# Mutating a minibinder against a bacterial DUF4258 domain-containing protein

The binder covers a patch of β-strands on a bacterial DUF4258 domain-containing protein, along with the helix and loops that border it. This surface mixes exposed aromatic and aliphatic side chains with several arginines and aspartates.

Target sequence: MVARKPLTFTKHARDAVLERTLDLDWIEKTVWEPAWSHPDPTWPGVERRFRAIPEFGGRILRVACLENADEVRILTVFFDRDARAPT

Starting binder, a helical protein of 91 residues: SVEKPFKKAFKQLNSYQNTVKNSGSKAEREKAARLFGQAADDIMGLYDFTMEEAPGLPKAEEERTEKVAGDFKKLLDKKIVEVKKEVKKKQ

Backbone model:
Amino acid sequence: MVARKPLTFTKHARDAVLERTLDLDWIEKTVWEPAWSHPDPTWPGVERRFRAIPEFGGRILRVACLENADEVRILTVFFDRDARAPT
Amino acid sequence: SVEKPFKKAFKQLNSYQNTVKNSGSKAEREKAARLFGQAADDIMGLYDFTMEEAPGLPKAEEERTEKVAGDFKKLLDKKIVEVKKEVKKKQ
Repeated sequence: MVARKPLTFTKHARDAVLERTLDLDWIEKTVWEPAWSHPDPTWPGVERRFRAIPEFGGRILRVACLENADEVRILTVFFDRDARAPT
Repeated sequence: SVEKPFKKAFKQLNSYQNTVKNSGSKAEREKAARLFGQAADDIMGLYDFTMEEAPGLPKAEEERTEKVAGDFKKLLDKKIVEVKKEVKKKQ
């Protein structure tokens, strides 16, 4: 039995999902199975998580999120043309 | 405090804005415009999160936090307009 915290979205993140026609499954996979991640450079406690999305030409989805004991809160989400996997 | 993350994010945003305005390279300006958009998106996310969390603070701190975030949001909106105008002008 695997229990994962719920994902919650700020209004900005919900609007981004709709505007950019993002699949929630892509976001879930990026949050729980990122290819790489690092701390957000400006936002204390926030992590940027990245995953190539095979269903969308292998483009890199970037999710900025804040995880605590109760949830993972999604703050921003978009495809990042400039993202590069670490060596 | 809430000011520090906003100030740091705007330092980056301003750097991209300056490149859009001042670089002689079309490729550099186009990349900077894209990066400006990403930075602006992140600041909008920071704003929304800040405003959602502020009611959980003591009353005076809530009011101060909302004022600070609101002032940064107004500045962001102004810069978005300025950059869109710059991009259109250089097309």

Nothing here has been measured, and every structure and effect on binding is a model's prediction. Each mutant is made from the best design so far, called the template, and compared with it. Mutations always refer to the binder, and the first template is the starting design.

Mutant 1. G45N puts an amide on the binder's second helix, where glycine lightly brushes target H12, W43, L75 and T76. The prediction marks G45N as strongly affinity-reducing. No reliable bound structure emerges. Glycine has only a hydrogen for a side chain, so the helix may lie too close to the target here to admit asparagine.

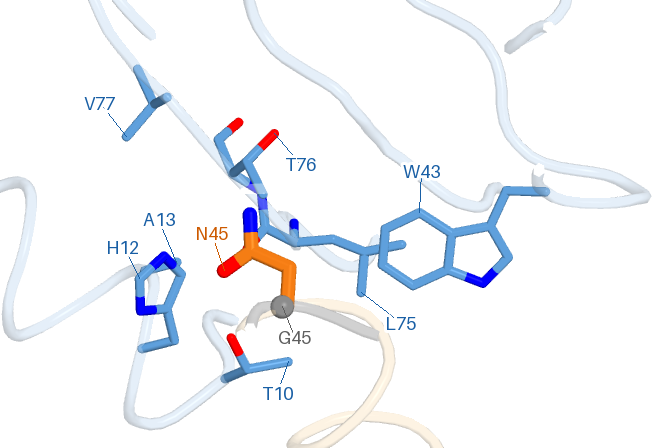
G45N laid onto the template's pose, with the old residue gray, the new one orange, and target residues including H12, W43, L75 and T76 blue. In every panel, a dashed line is a polar contact in that particular model; the text goes by what most predictions agree on, which may be fewer bonds.

Mutant 2. Q38M replaces a glutamine resting against target F78 with a nonpolar side chain of similar length. Relative to the template, predicted affinity is maintained, and the mutation is not kept. Methionine still meets target F78 and also reaches D80, but a greasy group probably gains little from touching a carboxylate.

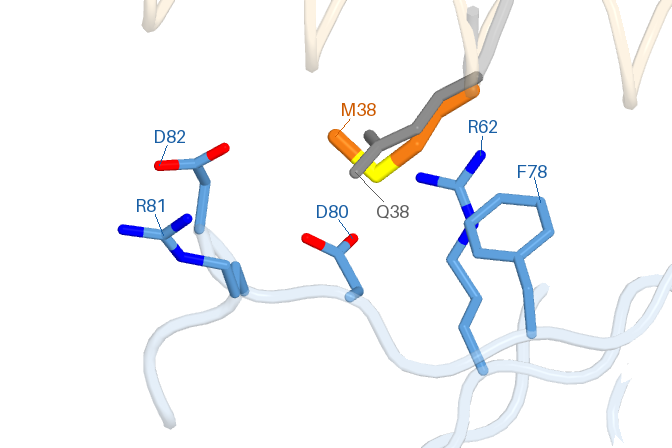
Q38M with target R62, F78, D80, R81 and D82.

Mutant 3. G45S tries a small polar residue in place of the glycine facing target H12, W43, L75 and T76. The expectation is that G45S greatly weakens binding. The binder cannot be placed with confidence, which suggests that even serine takes up too much room.

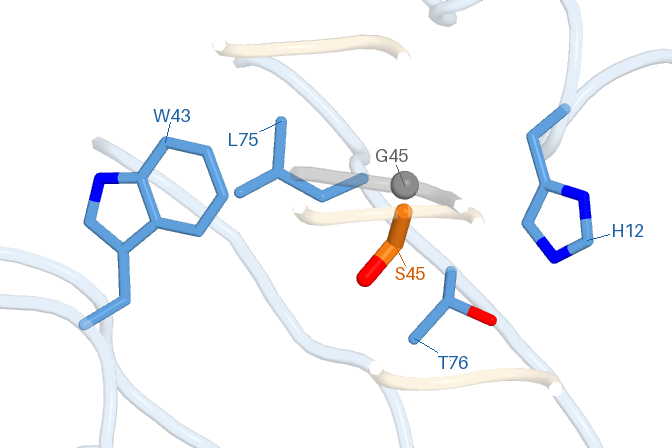
G45S with target H12, W43, L75 and T76.

Mutant 4. L35R+D41S+F49K alters three binder residues. The leucine touches target D82; the aspartate hydrogen-bonds to target H12 and pairs with R20; the phenylalanine lies against target W43, L66, R73 and L75. Modelling suggests far poorer binding. No dependable complex is found. Losing a salt bridge and putting charge on a largely nonpolar patch could both hurt, but their effects cannot be separated.

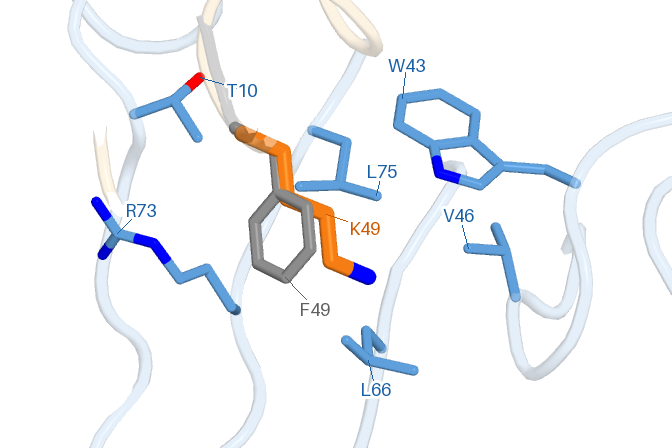
F49K laid onto the template's pose, near target W43, L66, R73 and L75.

Mutant 5. M44S+G45Q+F49W shortens the methionine lying against target H12, gives the neighbouring glycine a side chain, and enlarges the ring over target L66 and L75. As a result, computed affinity falls sharply. The bound arrangement is uncertain. Replacing the glycine could be enough to explain this, so we learn little about the other two mutations.

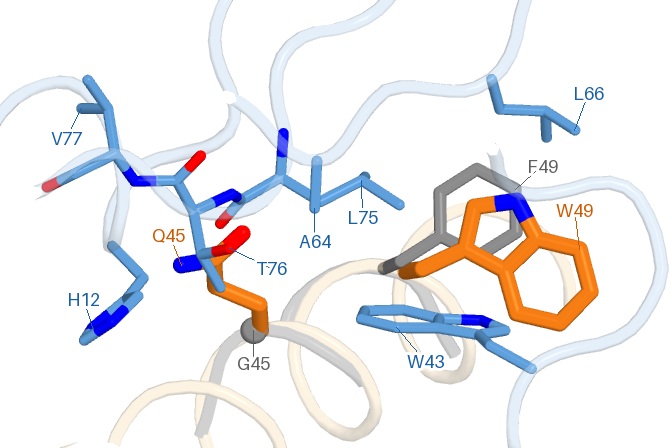
F49W and G45Q laid onto the template's pose, near target H12, W43, L66 and L75.

Mutant 6. G45F offers an aromatic ring to target H12, W43, L75 and T76, which the glycine only grazes. It is predicted to be strongly affinity-reducing. No convincing complex forms. Phenylalanine would suit tryptophan and leucine chemically, so space is the likelier obstacle.

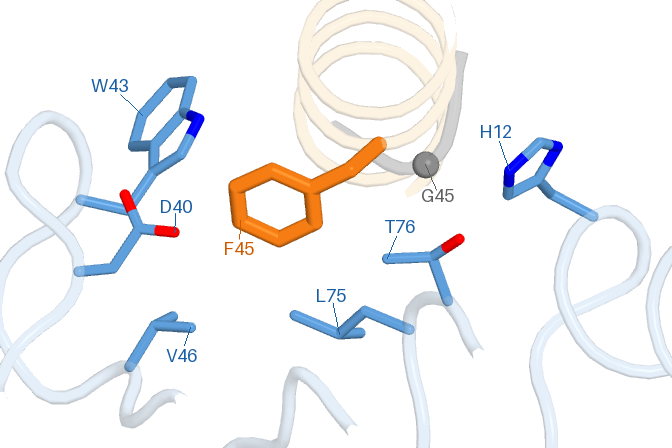
G45F with target H12, W43, L75 and T76.

Mutant 7. M44Q exchanges the methionine against target H12 for a polar residue of similar size. Modelled affinity drops far below the template's. There is no trustworthy structure to inspect, but methionine's polarizable sulfur sits well against aromatic rings, and a water-loving amide may be a poor substitute.

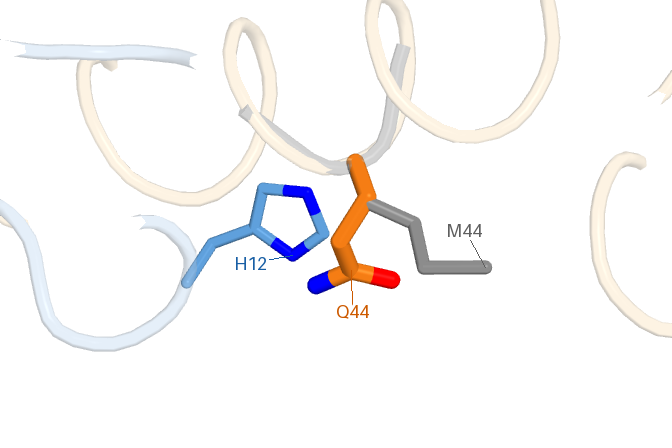
M44Q laid onto the template's pose, beside target H12.

Mutant 8. G45D introduces a negative charge where the glycine skims target H12, W43, L75 and T76. G45D is expected to weaken binding severely. The binder's position is unresolved. Beyond crowding, a carboxylate here would probably have to shed water, which is costly.

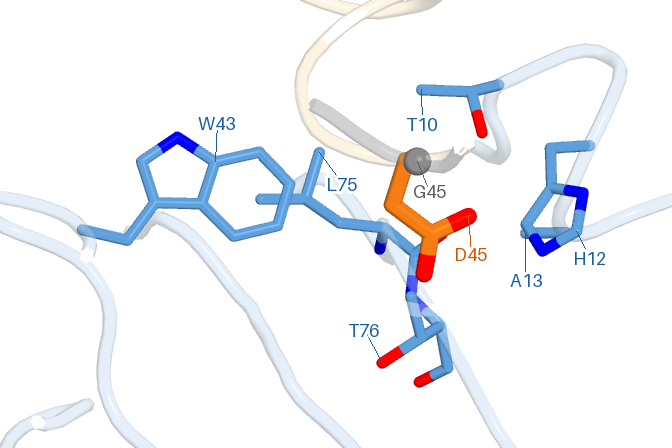
G45D laid onto the template's pose, near target H12, W43, L75 and T76.

Mutant 9. K31F replaces a lysine on the second helix that only just reaches target D82. The calculation suggests much poorer binding. It yields no reliable complex. Opposite charges attract without close packing, so the lysine may matter more than its slight contact implies.

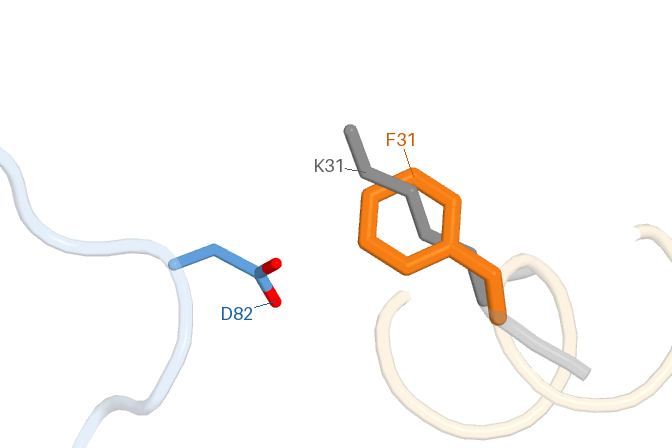
K31F laid onto the template's pose, beside target D82.

Mutant 10. K31Y puts a hydroxyl-bearing ring in place of the same lysine near target D82. As a result, predicted affinity decreases, though less than with phenylalanine. Tyrosine does settle against target D82, but that contact apparently cannot make up for the missing positive charge.

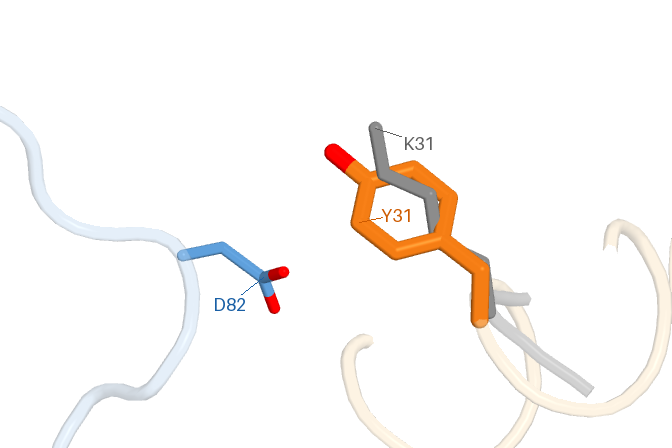
K31Y with target D82.

Mutant 11. G45H substitutes a polar ring for the glycine close to target H12, W43, L75 and T76. The model classes it as strongly affinity-reducing. No binding mode is well defined. Small, large, polar, charged and nonpolar replacements all fare alike, which points to a lack of room.

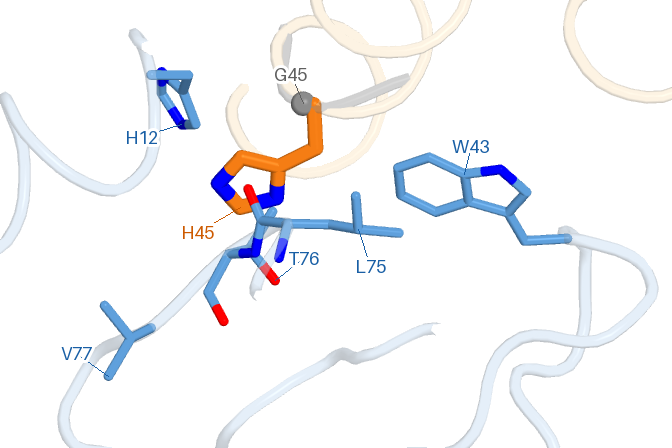
G45H laid onto the template's pose, near target H12, W43, L75, T76 and V77.

Mutant 12. D48E lengthens an aspartate that touches target H12 and hydrogen-bonds to its backbone. Compared with the template, computed affinity decreases. Glutamate bonds to the backbones of both target K11 and H12, and binder F6 and A9 gain contact with target W43, while binder E52 loses contact with target T10. The extra carbon may nudge the binder out of its preferred position. More contacts need not mean a better fit.

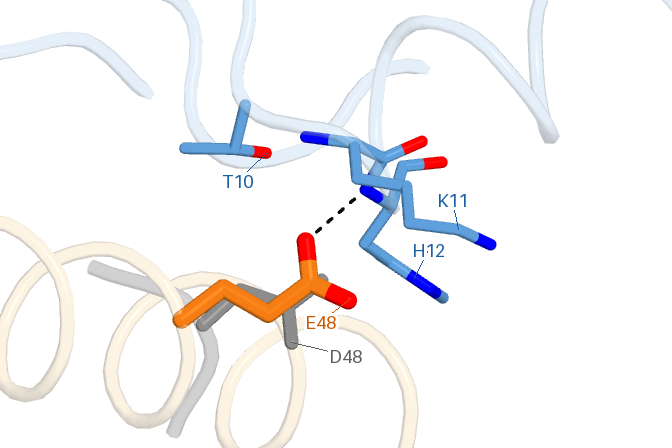
D48E with target T10, K11 and H12.

Mutant 13. Q38N shortens the glutamine against target F78 by one carbon, keeping the amide. The expectation is that Q38N greatly strengthens binding, and this mutant becomes the template. Asparagine still touches target F78, and binder K31 now rests on target D82. Since the longer methionine behaves like glutamine, a shorter side chain may let the helix sit closer, although the contacts alone do not explain so large a gain.

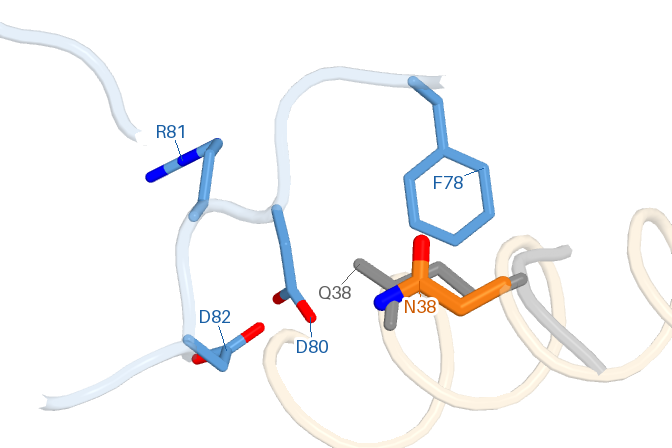
Q38N with target F78, D80, R81 and D82.

Mutant 14. R34Y removes an arginine that forms a salt bridge with target D82 while lying against the like-charged target R81. Modelling suggests far poorer binding. Tyrosine keeps contact with target R81 and hydrogen-bonds to its backbone, but the salt bridge disappears, as does binder K31's packing against target D82. Attraction to that aspartate seems to outweigh any repulsion between the arginines.

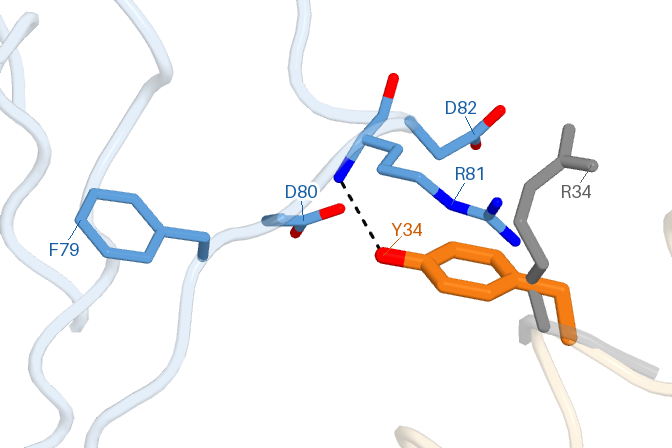
R34Y with target F79, D80, R81 and D82.

Mutant 15. D42I+G45N+D48W changes the aspartate paired with target R48 and R62, the glycine near target L75 and T76, and the aspartate bonded to the backbone of target H12. As a result, predicted affinity falls steeply. No credible complex remains. G45N is already very damaging alone in the starting design, so the cost of losing either aspartate cannot be read from this mutant.

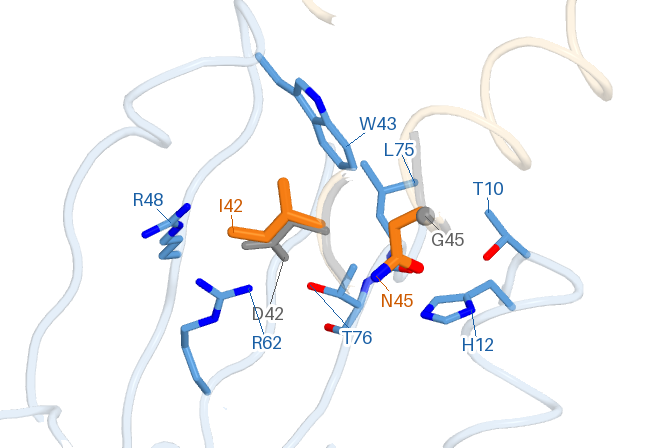
D42I and G45N laid onto the template's pose, near target H12, R48, R62, L75 and T76.

Mutant 16. L46H replaces a leucine on the second helix that leans on target W43. The prediction marks L46H as affinity-enhancing, and it joins Q38N in the template. Histidine retains that contact and also reaches target V46 and L75. Its flat ring may fit this nonpolar patch better than branched leucine does.

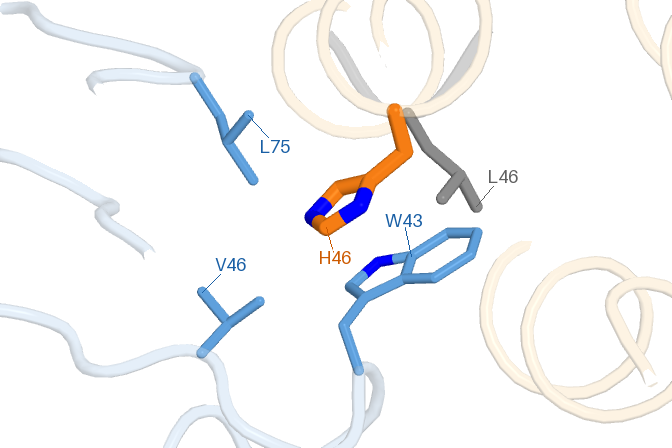
L46H with target W43, V46 and L75.

Mutant 17. H46F swaps the histidine against target W43, V46 and L75 for a nonpolar ring. Predicted affinity stays about level with the template's, so histidine is retained. Phenylalanine touches the same residues, and binder P5 gains contact with target P44. Shape therefore seems to matter more here than histidine's polarity.

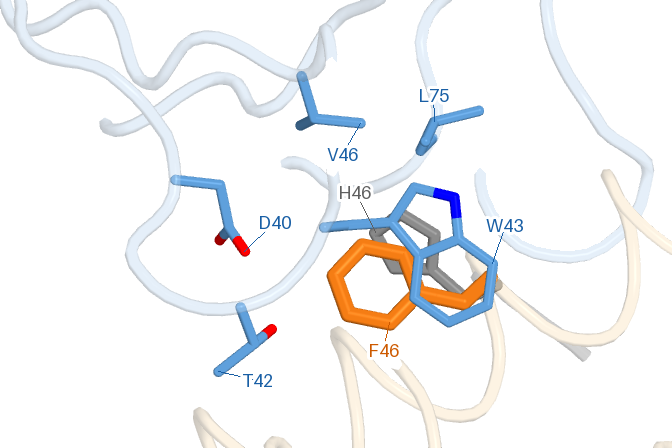
H46F with target W43, V46 and L75.

Mutant 18. Q12F+H46A+E63I changes one residue on each of three binder helices. The glutamine on the first and the glutamate on the third make no consistent target contact, while the histidine touches target W43, V46 and L75. The combination is expected to strengthen binding, and all three mutations are kept.

Binder F12 now lies on target loop residues P41 and T42, and binder A46 touches only target W43. Binder P5 and A9 gain contact with target P44 and T42, respectively, and the hydrogen bond to target T76 passes from binder D42 to binder D41. Better coverage of the loop may offset the smaller residue at binder position 46, but no single mutation can be credited.

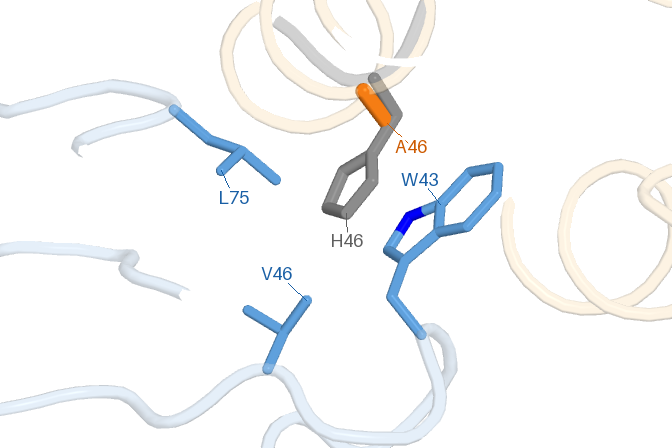
H46A with target W43, V46 and L75.

The best design overall is mutant 18, which carries Q12F+Q38N+L46A+E63I relative to the start. It is predicted to bind far better than the starting design, and its interface is modelled with confidence.

Final sequence: SVEKPFKKAFKFLNSYQNTVKNSGSKAEREKAARLFGNAADDIMGAYDFTMEEAPGLPKAEEIRTEKVAGDFKKLLDKKIVEVKKEVKKKQ

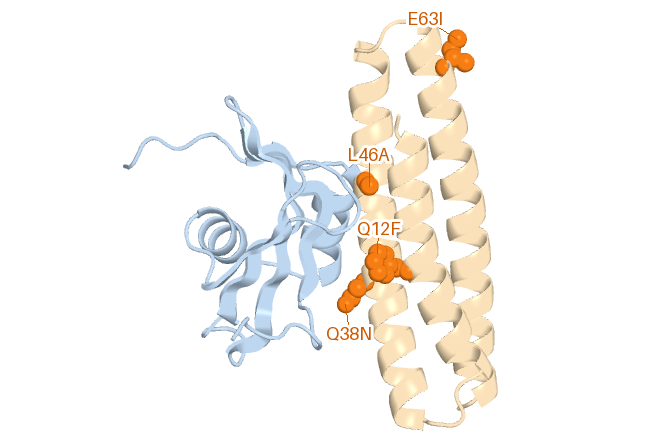
The whole final complex, with the target pale blue, the binder pale orange, and side chains that differ from the start as orange spheres.

## What this target wants from a binder

The predictions favor a helix lying close against the target's strands, with glycine at binder position 45. Around it they favor binder M44 against target H12, the short acid D48 at that histidine's backbone, and the short amide N38 against target F78. Positive residues at binder positions 31 and 34 suit target D82.

The best design also keeps binder D41 paired with target R20, binder D42 with target R48 and R62, and binder E52 with target R73, while binder F49 covers target L66 and L75. None of these is mutated alone, so their importance is inferred from the modelled structure. At binder position 46, histidine or phenylalanine is favored over leucine, yet a ring is not essential: alanine serves in the combination that also places binder F12 on the target loop.

The predictions argue against replacing binder G45, putting a polar amide at position 44, lengthening the acid at 48, or trading the positive charges at 31 and 34 for aromatic rings.